Side-chain substitutions in a minibinder against coproporphyrinogen III oxidase

This site on coproporphyrinogen III oxidase from Bacillota sets aromatic and aliphatic side chains among acidic and basic ones. A binder has to cover the greasy surfaces while leaving nearby polar groups either solvated or paired. Each verdict on binding here is a prediction drawn from a computed structure, and nothing is measured.

The target sequence, possibly a single domain of the enzyme: MGLVHQFAIIPKDSDVSMVSSDMDSVSISDMIIQYIGDSLKWISTTWNGKRLQNGISYYGFSFIEDGEITKLKNILKQWVELFRLSPDEFYLTGEFLLDEERYENILVKKGEIIKNLNSCIYICEKAINEGKRVLHNGI

The starting binder, a 68-residue helical miniprotein: GARERSLAYLEEGKAEAADYIRDMLEYYPGNYSPRRKRAMLEFLAEVERVTSRQELRAAAPRFHERMQ

The predicted pose of the binder on its target:
């Protein structure tokens, strides 16, 4: 199994680097994060506690703060609206498989994708309302 | 083409994974036992050897297991 992307609410001044079971958190599948990935590069985050970067760290952790949480929320809302236009089931084009020289085709369900994205939107909204920070774990 | 892009994404991912380990050792040097430091260095070595993004992703669960 590959990456599992977790988004959690943590206090603004927290230096917590790992999501734990006592946090308000959600998990988003790696296939969804990969598919929308270019749009996620439009936000600025702090990687690994200190590195200011664009996007989220797939192999570390990211702090998403202040206005960038609102940007993430808005990006995800637009993806939800786009996915509302899809059939109930459809294929996502995944990564190019070097060994097989072909793209993955991943069968997905619209309802599950939208539910997943809405859960992350809820985390963003709650963090904004409480003046907190969002922690993203990729690894 | 697609092959060239995939190789570029692989190299980007490898650099990102290596940066994570180096960052943790640099920023939080007192946080890891000698056993966990060895696991982190082993992950770095695996990252250097992988030749596909599938292999890179597969290294993550092994790393987590060794960090327990």
């Amino acid at each position: 199994m590959g990456l599992v992307h977790q988004f959690a609410i943590i206090p603004k001044d927290s230096d917590v680097s790992m999501v734990s079971s006592d946090m308000d958190s959600v998990s988003i599948s790696d296939m969804i994060i990969q598919y929308i990935g270019d749009s996620l590069k439009w936000i600025s985050t702090t990687w690994n506690g200190k590195r200011l970067q664009n996007g989220i760290s797939y192999y570390g952790f990211s702090f998403i703060e202040d206005g960038e949480i609102t940007k993430l929320k808005n990006i995800l809302k637009q993806w939800v609206e786009l996915f509302r236009l899809s059939p109930d089931e459809f294929y996502l084009t995944g990564e190019f498989l070097l060994d097989e020289e072909r793209y993955e085709n991943i069968l997905v369900k619209k309802g599950e994708i939208i539910k997943n994205l809405n859960s992350c939107i809820y985390i963003c909204e709650k963090a904004i309302n409480e003046g907190k920070r969002v922690l993203h774990n990729g690894i | 083409g697609a092959r060239e892009r995939s190789l570029a994404y692989l190299e980007e991912g490898k650099a990102e994974a290596a940066d994570y380990i180096r960052d943790m050792l640099e920023y939080y040097p007192g946080n890891y036992s000698p056993r966990r430091k060895r696991a982190m260095l082993e992950f770095l070595a695996e990252v250097e050897r992988v030749t596909s993004r599938q292999e890179l992703r597969a290294a993550a669960p092994r790393f987590h297991e060794r960090m327990q």

Every substitution is in the binder. Each mutant is built from, and compared with, the best design so far, called the baseline.

The first mutant is A2→P, near the start of helix 1, where alanine rests against target F96 and Y103. It is predicted to be tolerated, with no gain, so alanine stays. Proline meets the same rings, and probably fits because a helix's first turn does not need the backbone NH that proline lacks.

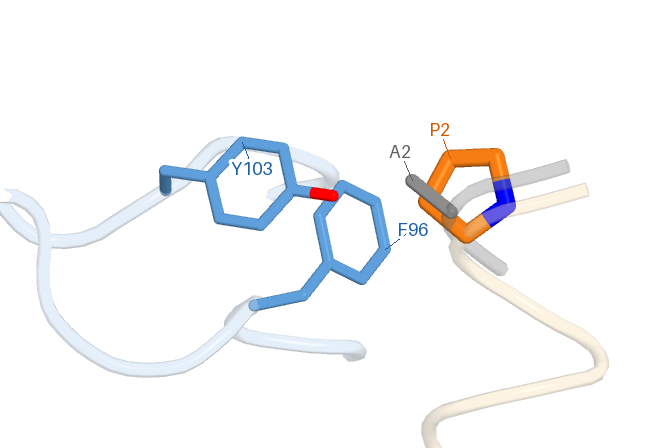
A2→P beside target F96 and Y103, with the old side chain gray, the new one orange and target residues blue. The close-ups each come from a single predicted structure, whose polar contacts are dashed; a bond that most other predictions lack is treated as absent in the text.

G13→N and R53→E come together. G13 in helix 1 grazes target Y59, and R53 in helix 3 forms a salt bridge with target E95. The mutant ranks far lower and is dropped. It has no reliable placement on the target. Turning an ion pair into facing acids is a plausible cause, though crowding at position 13 could contribute.

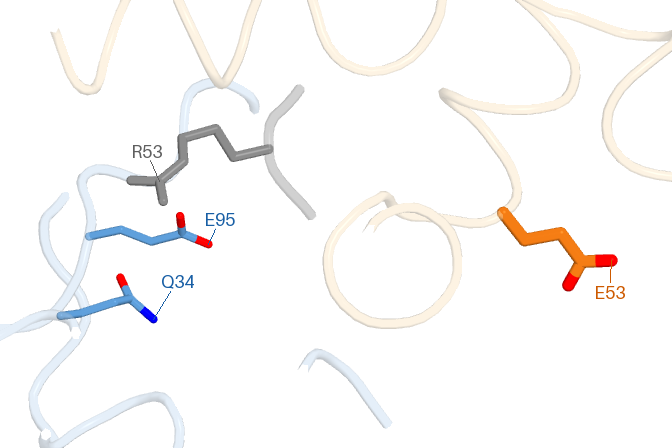
R53→E overlaid on the baseline pose, near target Q34 and E95.

H64→L replaces a helix 3 histidine that lies against target I139 and hydrogen-bonds to its backbone. Computed binding is about level, and the baseline stands. Leucine cannot make that bond and only brushes I139. Changes elsewhere, including a new hydrogen bond from binder Y9 to target Q34, may offset the loss.

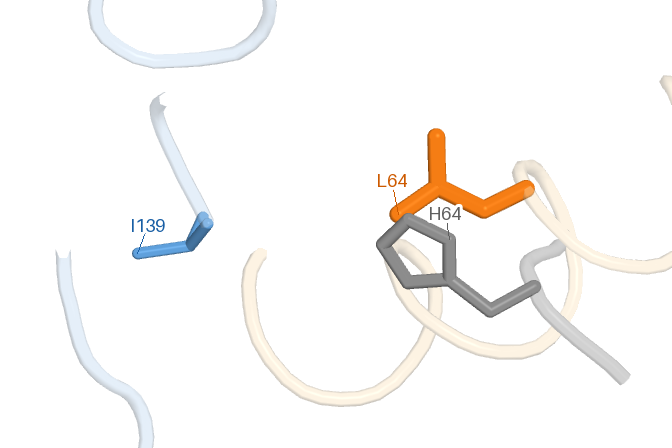
H64→L next to target I139.

H64→M puts a flexible, nonpolar chain in place of the same histidine and its bond to target I139. The rank hardly moves, so histidine remains. Methionine keeps the packing without the hydrogen bond, and binder Y9 again reaches target Q34. Both mutants suggest that the histidine's bond is dispensable.

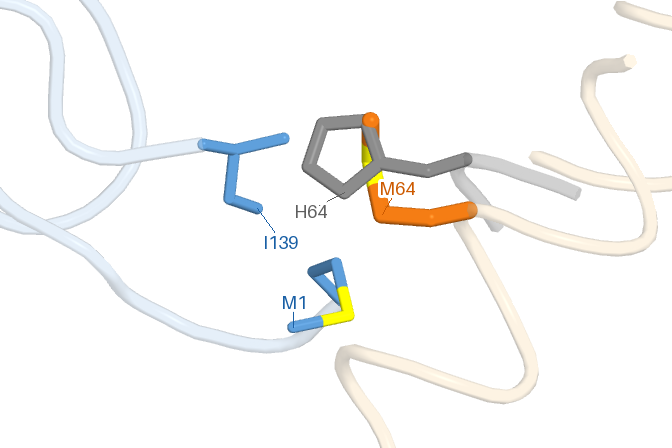
H64→M with target M1 and I139.

Y28→E is paired with L56→I. The loop residue Y28 touches and hydrogen-bonds to target D15, while L56 in helix 3 leans on target Y59. Computed binding goes down, and neither is kept. Isoleucine still meets Y59, but glutamate finds no lasting partner and the binder shifts, loosening its contacts with target F96. Replacing a hydrogen-bond donor with an acid beside D15 is the likelier problem, though the two effects are not separated.

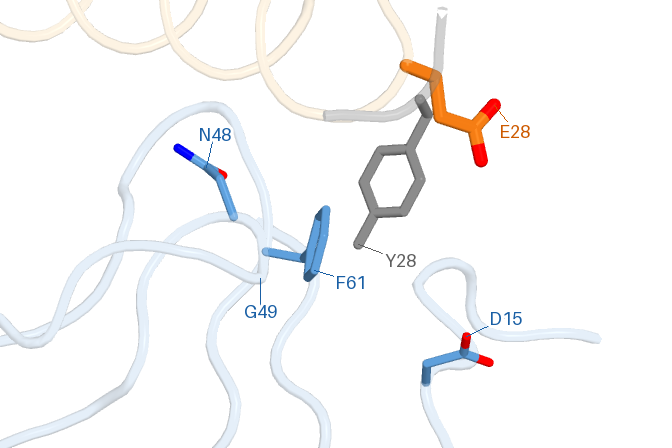
Y28→E among target D15, N48, G49 and F61.

D19→Y and Y20→M alter neighbors in helix 1. D19 skims target N48, whereas Y20 spreads across target Y59, G60, F61 and I139. The pair is predicted to be damaging and is set aside. The new Y19 contacts and hydrogen-bonds to target R51, and M20 settles against target W47, N48 and Y59. These gains may not repay the loss of a broad ring over G60 and F61.

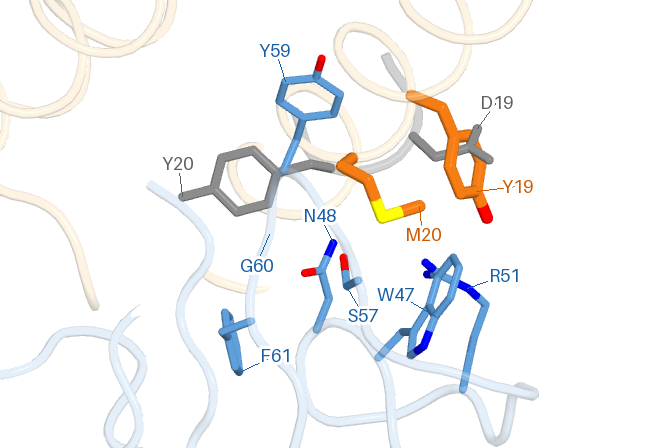
D19→Y and Y20→M with target residues including W47, N48, R51, Y59 and F61.

F63→Y adds a hydroxyl to a helix 3 ring that touches target I139. The mutant ranks alongside the baseline, which is retained. Tyrosine makes the same contact, so the hydroxyl appears to add little.

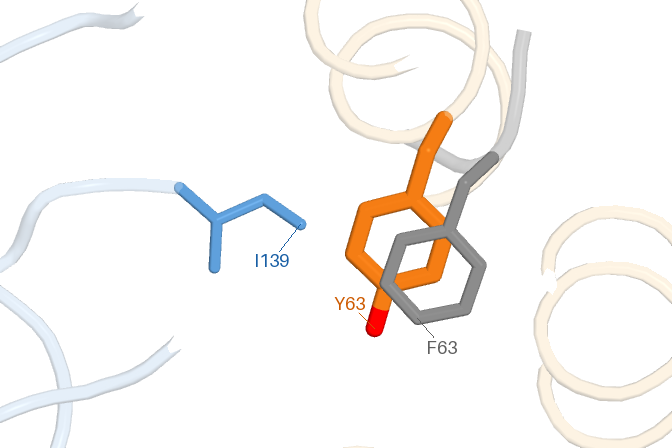
F63→Y beside target I139.

A17→D changes a helix 1 alanine tucked against target Y59. It ranks lower, and alanine stays. Aspartate still touches Y59, but neighboring binder E16 loses its contact with that ring and its hydrogen bond to the target Y58 backbone. A carboxylate is probably costly to shield from water here, especially beside another acid.

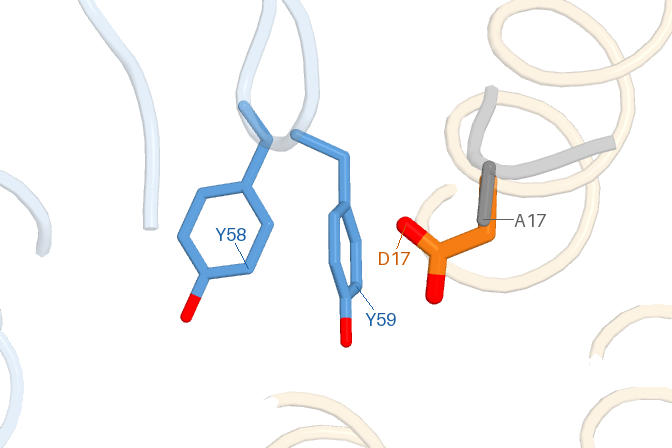
A17→D with target Y58 and Y59.

R22→Y replaces a helix 1 arginine that has no persistent contact with the target. Computed binding goes down sharply, and the substitution is discarded. No dependable bound arrangement emerges, and the interface contacts do not explain why.

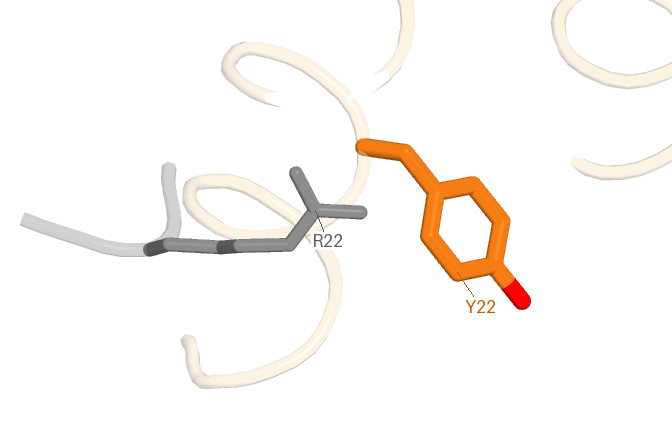
R22→Y overlaid on the baseline pose, with no target residue near enough to draw.

R3→F and D23→L make two helix 1 positions hydrophobic. R3 only skirts target F96, L98 and E101, while D23 hydrogen-bonds to target N48 and pairs with the charge of target R51. This mutant is predicted to be severely damaging and goes no further. Its position on the target is uncertain. Losing the polar contacts of D23 is a reasonable explanation, but the phenylalanine could share the blame.

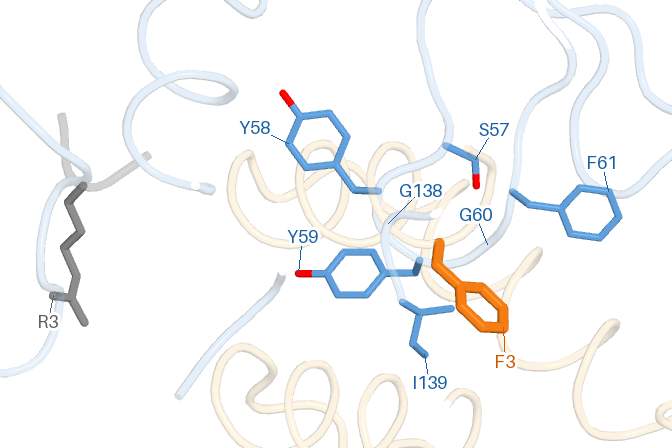
R3→F overlaid on the baseline pose, with target residues including Y58, Y59, F61 and I139.

R53→N, on its own, exchanges the arginine bridging to target E95 for a shorter, neutral amide. It ranks far lower, so arginine is kept. The complex cannot be modeled with confidence. Taken with the mutant containing R53→E, this suggests that the position needs positive charge, reach or both.

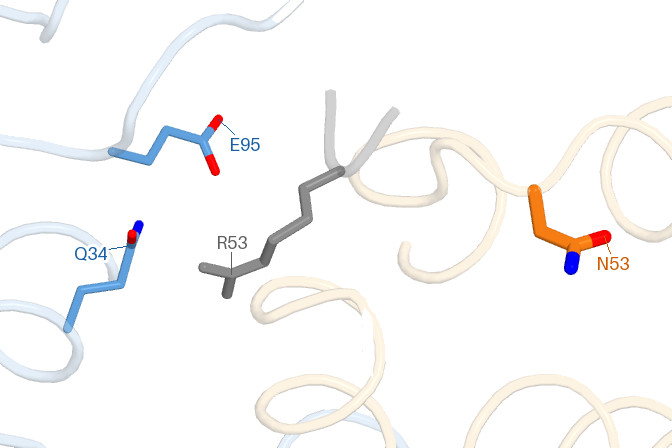
R53→N overlaid on the baseline pose, near target Q34 and E95.

Y27→F removes the hydroxyl from a ring at the end of helix 1 that lies along target K50. The change is predicted to be tolerated, without displacing the baseline. Phenylalanine contacts target K50 and R51, so the ring seems sufficient, perhaps by meeting their hydrocarbon stems.

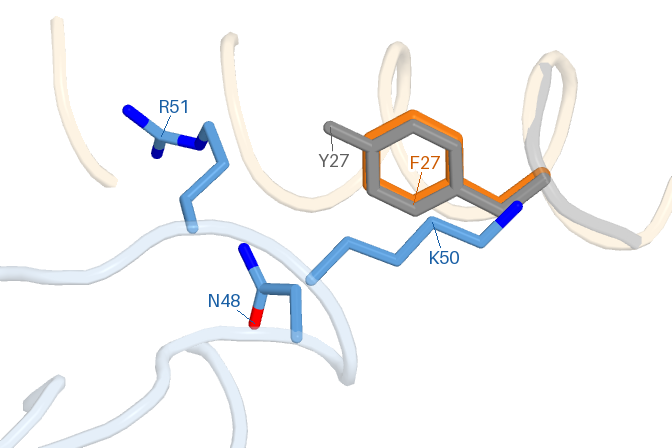
Y27→F with target N48, K50 and R51.

P61→E replaces a helix 3 proline in faint contact with target M1. Computed binding goes up, and this mutant becomes the baseline. Glutamate rests on target L3, binder A60 reaches target Y59, and binder Y20 gains target N48, although binder Y20, F43 and F63 all leave target I139. Restoring a backbone NH may let helix 3 form more regularly and seat better. No new salt bridge points to a role for the charge.

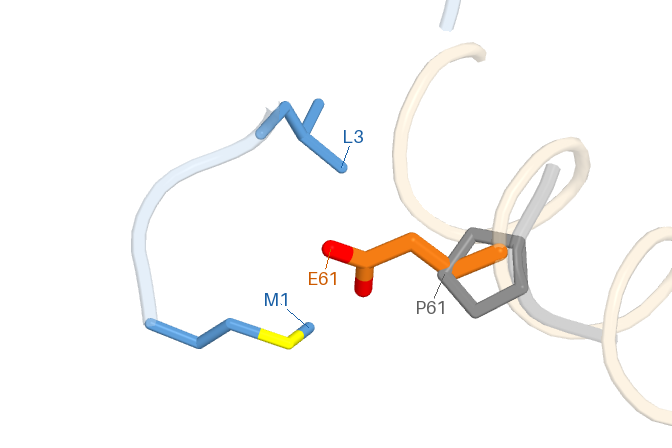
P61→E beside target M1 and L3.

S6→I and D19→Y are added to this baseline, both in helix 1. S6 sits against target F96 and L98, and D19 lightly touches target N48. The combination ranks far lower and is rejected. It yields no trustworthy bound structure. The earlier mutant containing D19→Y still had a defined placement, which casts some suspicion on the isoleucine.

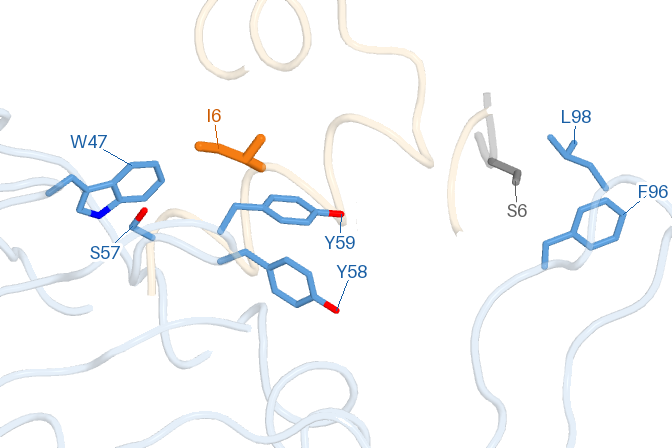
S6→I overlaid on the baseline pose, with target residues including Y59, F96 and L98.

S6→V changes only the serine facing target F96 and L98. Computed binding goes down steeply, leaving the baseline unchanged. Again the binder has no convincing placement. Valine and isoleucine both branch at the beta carbon, and bulk so near the backbone may crowd this contact or weaken the helix, despite the hydrophobic surroundings.

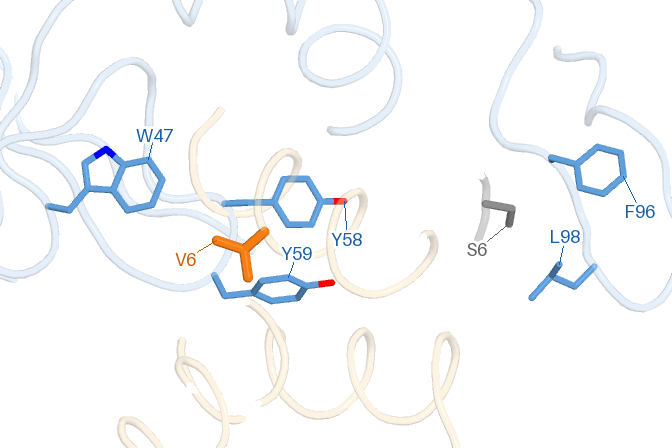
S6→V overlaid on the baseline pose, with target W47, Y58, Y59, F96 and L98.

S6→E puts a longer, acidic chain at that same contact with target F96 and L98. It is predicted to be advantageous and joins E61 in the baseline. Glutamate preserves the packing and hydrogen-bonds to the F96 backbone, as serine does in the starting design. Its unbranched stem probably fits where the branched residues do not. The gain comes despite the like charge of nearby target E95 and the loss of a salt bridge from binder R57 to target D30.

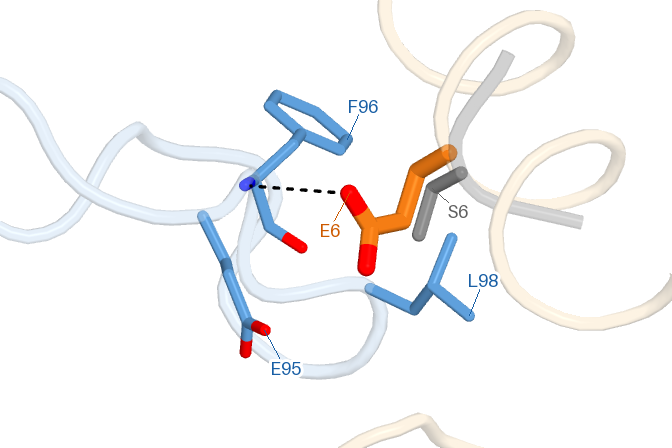
S6→E with target E95, F96 and L98.

F43→Y is combined with R57→K. In this baseline, F43 in helix 2 has no stable target contact, while R57 in helix 3 touches target L3 and I139 and pairs with target E95. The mutant ranks higher, and both substitutions are carried forward. Lysine keeps those contacts, restores the bridge to target D30 and hydrogen-bonds to target Q34 and Y58, whereas Y43 just grazes target Y59. The compact ammonium group may suit this polar cluster better than a broad guanidinium, but neither substitution is tested alone.

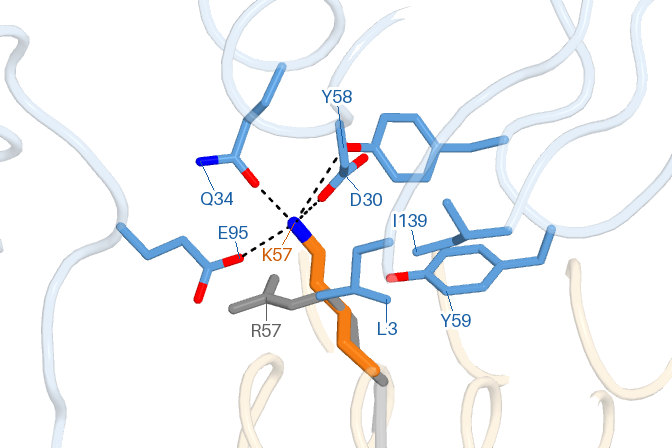
R57→K among target L3, D30, Q34, Y58, Y59, E95 and I139.

The best design in the series carries S6→E, F43→Y, R57→K and P61→E, and ranks far higher than the start in predicted binding. Its sequence: GARERELAYLEEGKAEAADYIRDMLEYYPGNYSPRRKRAMLEYLAEVERVTSRQELKAAAERFHERMQ

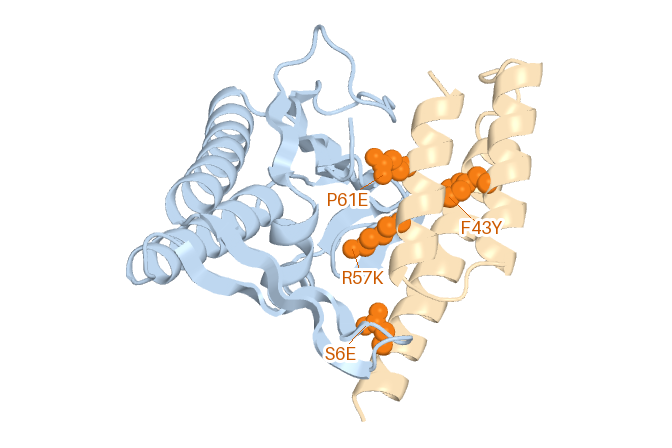
The whole final complex, with the target pale blue, the binder pale orange and side chains that differ from the start as orange spheres.

The predictions favor an interface carried by binder helices 1 and 3. Along helix 1, they favor a chain without beta branching at position 6, best of those tried glutamate, against target F96 and L98, and a small, uncharged residue at 17 against target Y59. Paired substitutions suggest, less firmly, keeping an aromatic ring at 20, an acid at 23 for target N48 and R51, and tyrosine at loop position 28 for target D15. On helix 3, the preferred arrangement is arginine at 53 near target E95, glutamate over proline at 61, and lysine at 57 between target D30 and E95, accompanied by Y43 in helix 2.

Binder positions 2, 27, 63 and 64 accept the alternatives tried without predicted gain. The models argue against beta branching at 6, an acid at 17 and probably at 28, and giving up the arginine at 53. They also disfavor tyrosine in place of binder R22, so a residue without steady target contacts cannot be assumed free to change.